# Substitutions in a nanobody designed against acylphosphatase

The target is acylphosphatase from Decapoda.

Target sequence: MEVVSLDFEVFGKVQGCNFTKVAKEKADGLGITGWIKNMKTGTVAGRIQGNKTVVDQMVKWLSEEGSPGCHIDRCQLTNQQAIIRPDYPNFSLKF

Starting nanobody, numbered sequentially along the chain: DVQLVESGGGLVQPGGSLRLSCAASGFKVSTWTVGWFRQAPGKEREFIGAIIGKKEVRYYAVSEKGRFTISRDNSKNTLYLQMNSLRPEDTAVYYCAAKKDTEIFMTESSFDYWGQGTLVTVSS

All structures and effects on binding described here are computed rather than measured.

## Trial 1. Phe105 to Trp

Changing the binder's Phe105 to Trp, in CDR3, leaves predicted binding about the same. The starting design cannot be placed reliably on the target, whereas in the variant Trp105 lies against the target's Val4, Lys52 and Gln80. These contacts bring no clear advantage, and the starting design stays.

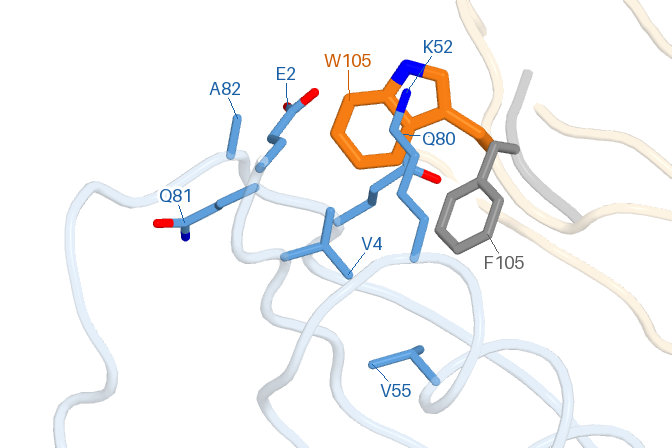
Phe105 to Trp, with the old side chain in gray, the new one in orange, and target residues including Val4, Lys52 and Gln80 in blue. Throughout, dashed lines are the polar contacts of just the one model drawn; only those that persist from model to model count as bonds in the text.

## Trial 2. Phe105 to Asp

Phe105 to Asp is a predicted loss against the starting design. A small, charged side chain replaces a hydrophobic ring, but neither design has a dependable binding geometry, so no particular contact explains the result. Phe105 is kept.

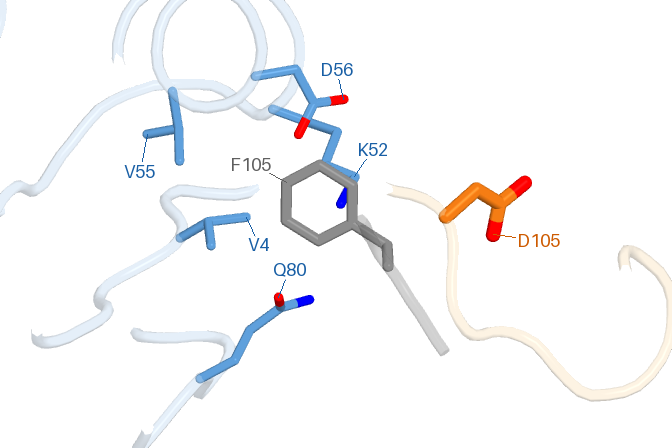
Phe105 to Asp, shown with the target's Val4, Lys52, Val55, Asp56 and Gln80.

## Trial 3. Arg58 to Phe

With Arg58 to Phe, in CDR2, the binder is predicted to bind more tightly. It now takes up a well-defined position: the ring of Phe58 rests on the target's Arg74, and its backbone hydrogen-bonds to the backbone of Cys75 and Leu77 in a target strand. An aromatic ring is probably a better neighbour for Arg74 than a second positive charge. This variant becomes the best design so far.

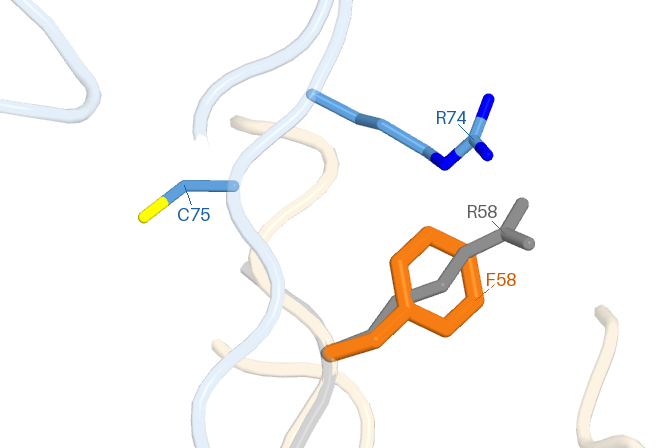
Arg58 to Phe, beside the target's Arg74 and Cys75.

## Trial 4. Glu56 to Gly

Glu56 to Gly, in CDR2, is about level by the score with the best design so far. Glu56 lies against the target's Arg74 and shares a backbone hydrogen bond with Cys75, while glycine only grazes Cys75. New packing of the binder's Val57 and Phe58 against the target's Cys75 and Gln76, respectively, may compensate. The substitution is not carried forward.

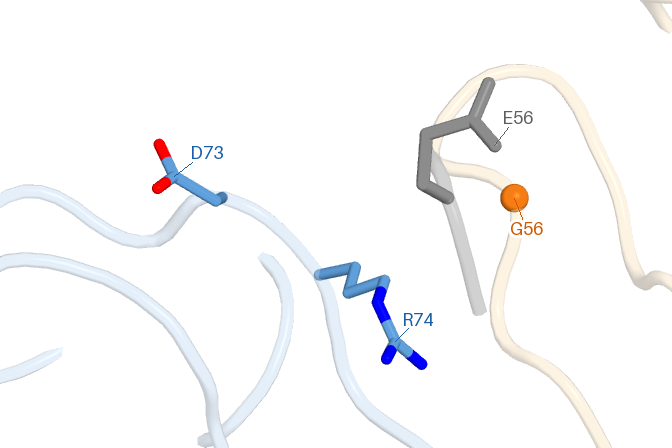
Glu56 to Gly, with the target's Asp73 and Arg74.

## Trial 5. Val57 to Tyr

The CDR2 substitution Val57 to Tyr is inferior by the score. Valine sits against the target's Leu77, and with tyrosine the binder's placement becomes uncertain. The much larger ring may not fit between two residues whose backbones pair with the target strand. Val57 stays.

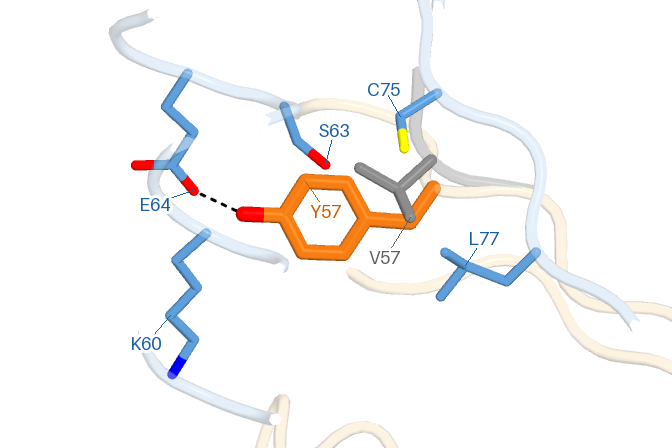
Val57 to Tyr, among the target's Lys60, Ser63, Glu64, Cys75 and Leu77.

## Trial 6. Val57 to Tyr and Phe105 to Leu

Combining Val57 to Tyr with Phe105 to Leu gives a large predicted loss. Beforehand, Val57 meets the target's Leu77, and Phe105 its Val4, Lys52, Val55 and Gln80; afterwards no reliable complex emerges. The loss exceeds that from Tyr57 alone, suggesting that leucine adds a cost in this setting. Neither substitution is kept.

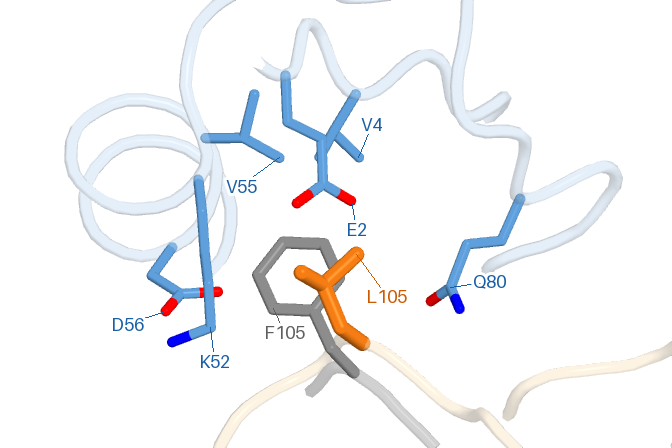
Phe105 to Leu, with target residues including Val4, Lys52, Val55 and Gln80.

## Trial 7. Glu103 to Asn

Predicted binding is essentially unchanged by Glu103 to Asn in CDR3. Glutamate makes only glancing contact with the target's Asp56, and asparagine just reaches Asp56 and Lys60. The binder's Phe105 meanwhile loses its packing against the target's Val4 and Val55. Removing a negative charge near Asp56 seems insufficient by itself, and Glu103 remains.

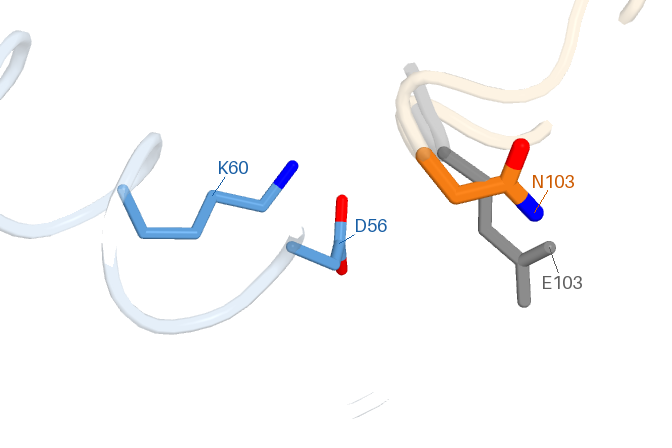
Glu103 to Asn, near the target's Asp56 and Lys60.

## Trial 8. Lys55 to Asn

Lys55 to Asn, in CDR2, brings neither a predicted gain nor a loss. Both side chains lie against Glu64 in a target helix. Asparagine adds a hydrogen bond to it, and the binder's Tyr59 gains one to the backbone of the target's Gln80. Giving up a positive charge near a glutamate may offset these bonds. Lys55 is retained.

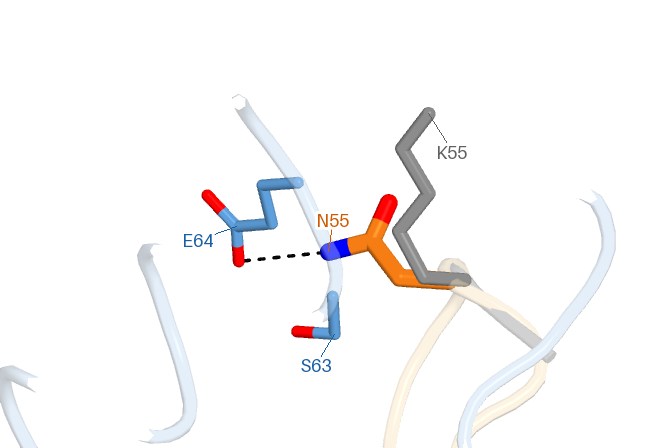
Lys55 to Asn, beside the target's Ser63 and Glu64.

## Trial 9. Phe58 to Leu and Phe105 to Asp

A variant carrying both Phe58 to Leu and Phe105 to Asp is predicted to bind far more weakly. One ring had covered the target's Arg74 and the other its patch around Val4 and Lys52; without them, the binder has no trustworthy placement. Altering two separate contact sites at once may be too disruptive, though this trial cannot divide the cost between them. Both phenylalanines stay.

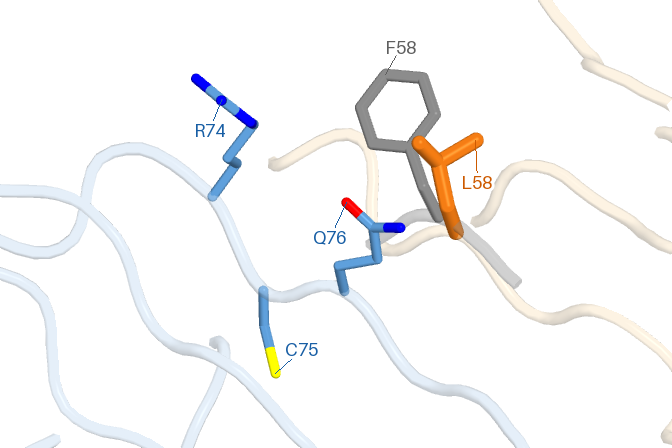
Phe58 to Leu, with the target's Arg74, Cys75 and Gln76.

## Trial 10. Glu103 to Phe

Glu103 to Phe produces a large predicted gain. Where glutamate scarcely reaches the target's Asp56, the ring packs against that helix residue, and the backbone of the binder's Thr102 gains a hydrogen bond to the target's Lys60. Since neutral asparagine makes little difference here, the benefit probably owes more to the ring's broad surface than to charge removal alone. Phe103 joins Phe58 in the best design so far.

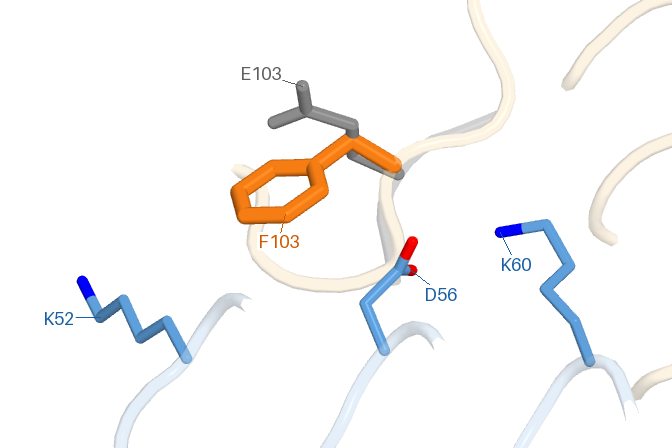
Glu103 to Phe, with the target's Lys52, Asp56 and Lys60.

## Trial 11. Tyr59 to Ile

Tyr59 to Ile, in CDR2, is superior by the score. Tyrosine contacts the target's Leu6, Leu77 and Gln80 and hydrogen-bonds to Gln80, whereas isoleucine keeps only the contact with Leu77. An aliphatic side chain may suit this leucine surface, but the contacts themselves do not explain the improvement. Ile59 is carried forward.

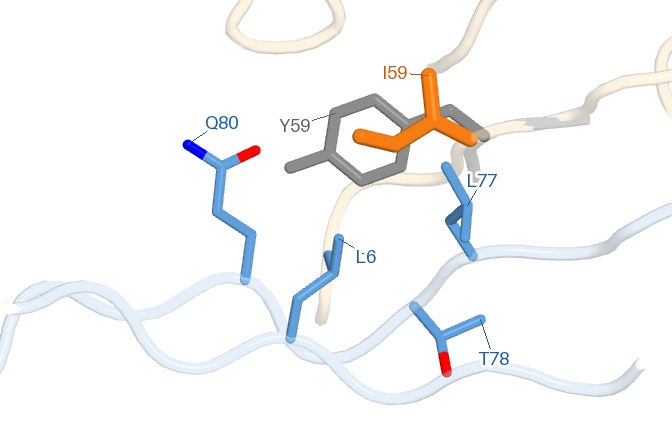
Tyr59 to Ile, with the target's Leu6, Leu77, Thr78 and Gln80.

## Trial 12. Phe58 to Arg

Returning Phe58 to Arg is far inferior by the score to the best design so far. The backbone hydrogen bonds to the target's Cys75 and Leu77 survive, but the ring's packing on Arg74 gives way to two positive charges in close proximity. Lost packing and repulsion are both plausible causes, and a new contact between the binder's Lys55 and the target's Ser63 does not compensate. Phe58 is kept.

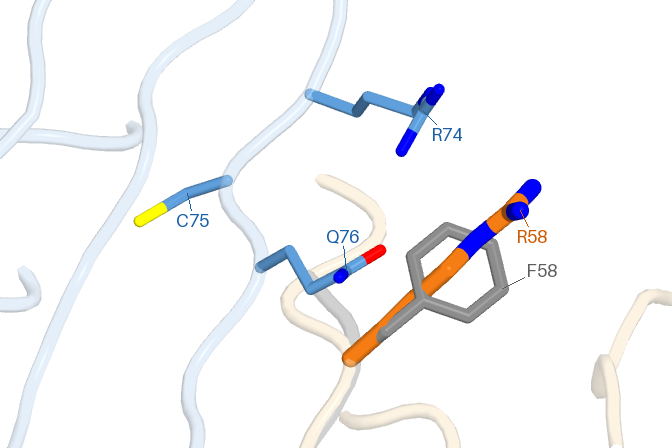
Phe58 to Arg, beside the target's Arg74, Cys75 and Gln76.

## Trial 13. Phe58 to Leu

On its own, Phe58 to Leu is a predicted loss. Leucine preserves the backbone hydrogen bonds but leans on the target's Gln76 instead of Arg74. The binder's Glu56 also loses its contact with Arg74 and its backbone bond to Cys75, although Phe105 newly reaches the target's Leu6. Hydrophobicity alone appears unable to replace a flat aromatic face here, and the substitution is dropped.

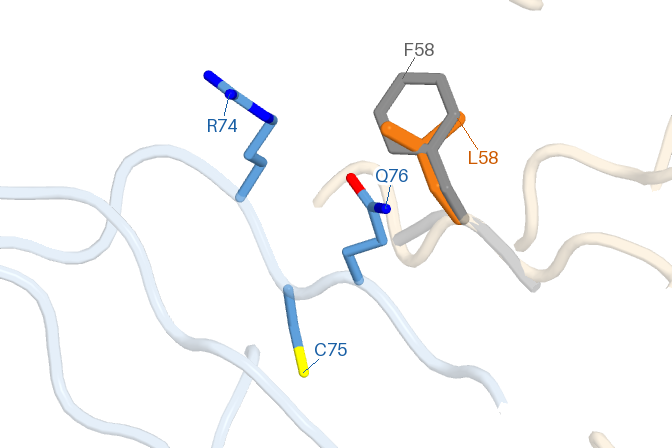
Phe58 to Leu, shown with the target's Arg74, Cys75 and Gln76.

## Trial 14. Phe105 to Asp

In the present background, Phe105 to Asp is predicted to bind about as tightly as the best design so far. Of the ring's target partners, Val4, Lys52, Val55 and Gln80, aspartate keeps only Lys52, with which it forms a salt bridge. The binder's Ile59 now reaches the target's Gln80, while Ile104 trades its contact with the target's Leu77 for packing on Val55 and a backbone hydrogen bond to Gln80.

These interactions may balance the missing ring. The contrast with trial 2 suggests that a substitution's effect depends on the rest of the interface. Phe105 remains.

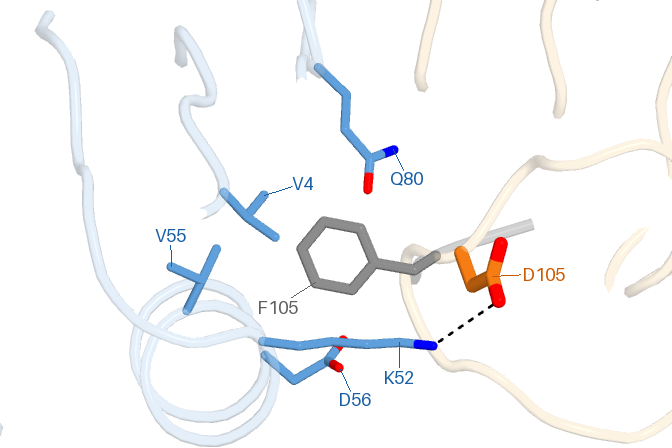
Phe105 to Asp, among the target's Val4, Lys52, Val55, Asp56 and Gln80.

## Trial 15. Glu56 to Trp

With Glu56 to Trp, the binder is predicted to bind more weakly. Both residues lie against the target's Arg74 and make the backbone hydrogen bond to Cys75, so the contacts leave the loss unexplained. Because glycine is tolerated in an earlier background, bulk is a likelier cause than the missing charge. Glu56 stays.

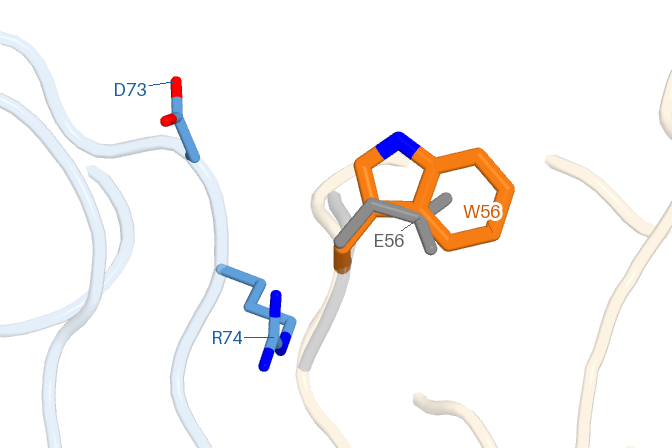
Glu56 to Trp, near the target's Asp73 and Arg74.

## Trial 16. Ile59 to Met and Phe105 to Trp

Together, Ile59 to Met and Phe105 to Trp yield a predicted gain. Methionine keeps isoleucine's contact with the target's Leu77 and extends to Leu6 and Gln80. Tryptophan retains the target's Val4, Lys52 and Gln80, exchanging Val55 for Gln81. Elsewhere in the binder, Val57 meets the target's Ser63, the Met106 backbone hydrogen-bonds to its Gln80, and Ile104 leaves its Leu77.

The flexible chain and larger ring may jointly fit the surface around Gln80 better, but neither can be credited alone. Both enter the best design so far.

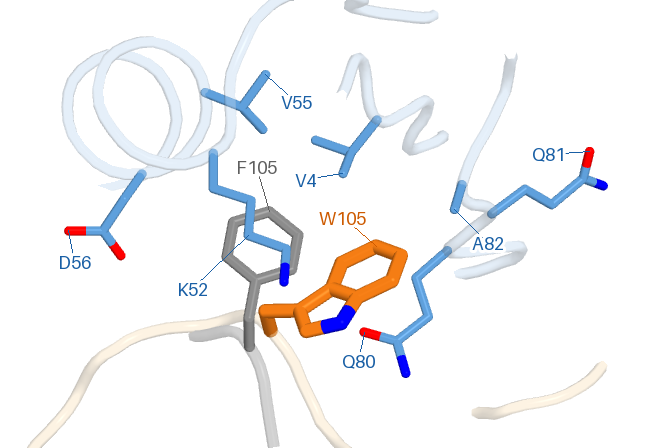
Phe105 to Trp, with target residues including Val4, Lys52, Gln80 and Gln81.

## Trial 17. Phe58 to Leu

Alongside Met59 and Trp105, Phe58 to Leu is inferior by the score. Backbone pairing with the target's Cys75 and Leu77 persists, but packing on Arg74 disappears, as does the contact of the binder's Val57 with the target's Ser63. This again points to the value of a ring against Arg74, and Phe58 is retained.

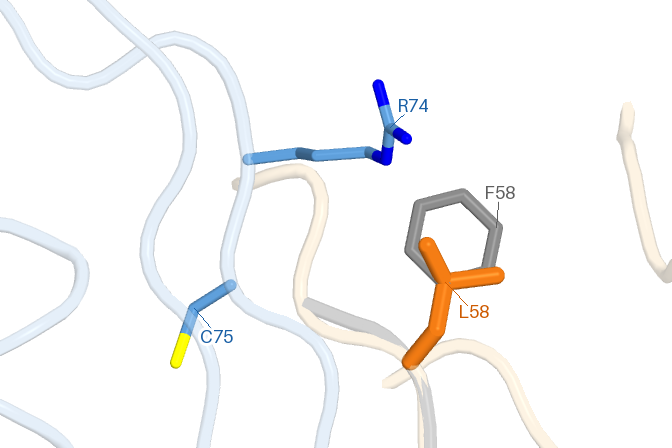
Phe58 to Leu, next to the target's Arg74 and Cys75.

## Trial 18. Phe58 to Arg

In the same background, Phe58 to Arg causes a large predicted loss. As with leucine, the backbone bonds hold while packing on the target's Arg74 and the Val57 contact with its Ser63 are lost. The contacts do not show why arginine fares worse than leucine. Repulsion from Arg74 is plausible, although no close approach of the charges appears this time. Phe58 stays.

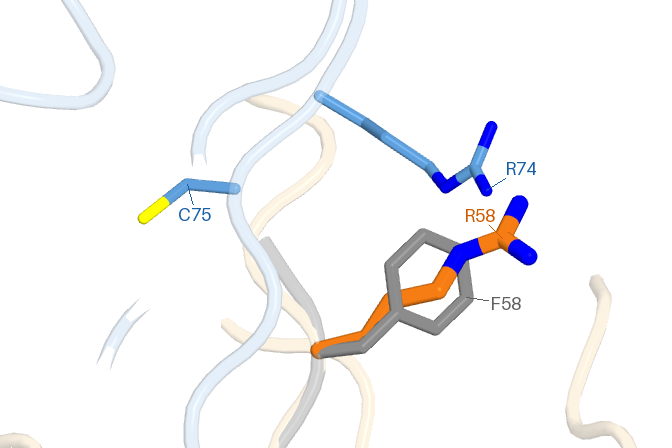
Phe58 to Arg, with the target's Arg74 and Cys75.

## Trial 19. Met59 to Tyr

The Met59 to Tyr variant is predicted to bind more weakly. Tyrosine keeps contact with the target's Leu77 and Gln80 and adds a hydrogen bond to Gln80, but loses Leu6. The binder's Trp105 exchanges the target's Gln81 for Leu6 and hydrogen-bonds to the backbone of its Lys52. A backbone bond to Gln80 passes from the binder's Met106 to Tyr60, and Val57 parts from the target's Ser63.

As in trial 11, a nonaromatic, hydrophobic side chain seems to suit this position better, despite tyrosine's hydrogen bond. Met59 is kept.

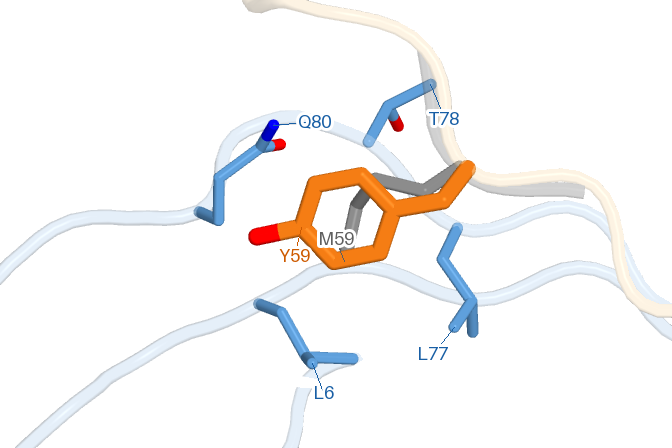
Met59 to Tyr, with the target's Leu6, Leu77, Thr78 and Gln80.

## The best design and what the target favors

The best design overall carries Arg58 to Phe, Tyr59 to Met, Glu103 to Phe and Phe105 to Trp. It is predicted to bind far more tightly than the start, and its interface is modelled with confidence.

Final sequence: DVQLVESGGGLVQPGGSLRLSCAASGFKVSTWTVGWFRQAPGKEREFIGAIIGKKEVFMYAVSEKGRFTISRDNSKNTLYLQMNSLRPEDTAVYYCAAKKDTFIWMTESSFDYWGQGTLVTVSS

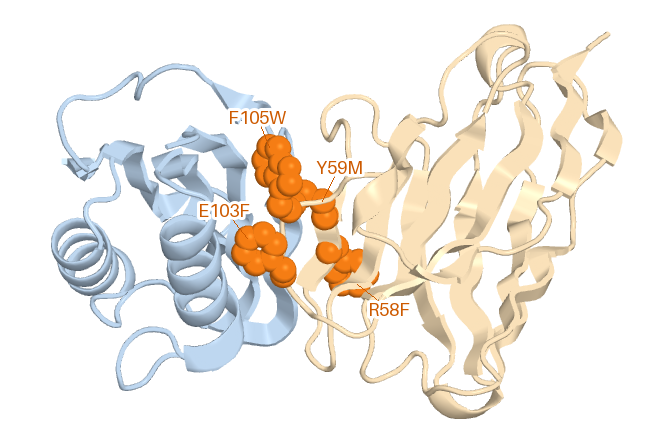
The whole final complex, with the target in pale blue, the binder in pale orange, and side chains that differ from the start as orange spheres.

The predictions favor a binder that pairs with a target strand through CDR2 and covers the neighbouring helix with CDR3. The backbones of the binder's Glu56, Phe58 and framework Tyr60 hydrogen-bond to the target strand at Cys75 and Leu77. The clearest side-chain preference is for phenylalanine at binder position 58, against the target's Arg74. Position 59 favors methionine or isoleucine over tyrosine, against the target's Leu77.

In CDR3, the predictions favor phenylalanine at position 103, which in the final complex lies on the target's Lys52 and Asp56. The backbones of the binder's Thr102, Ile104 and Met106 add hydrogen bonds to the target's Lys60, Asp56 and Gln80, respectively. Position 105 depends on context: tryptophan does well together with Met59, while aspartate matches phenylalanine in the one background where it is seen pairing with the target's Lys52.

The choices to avoid in the binder are arginine and, less severely, leucine at position 58, tryptophan at 56, and tyrosine at 57 or 59. An extra side-chain hydrogen bond at 55 or 59 brings no predicted gain; the favored designs combine backbone pairing with well-placed hydrophobic side chains.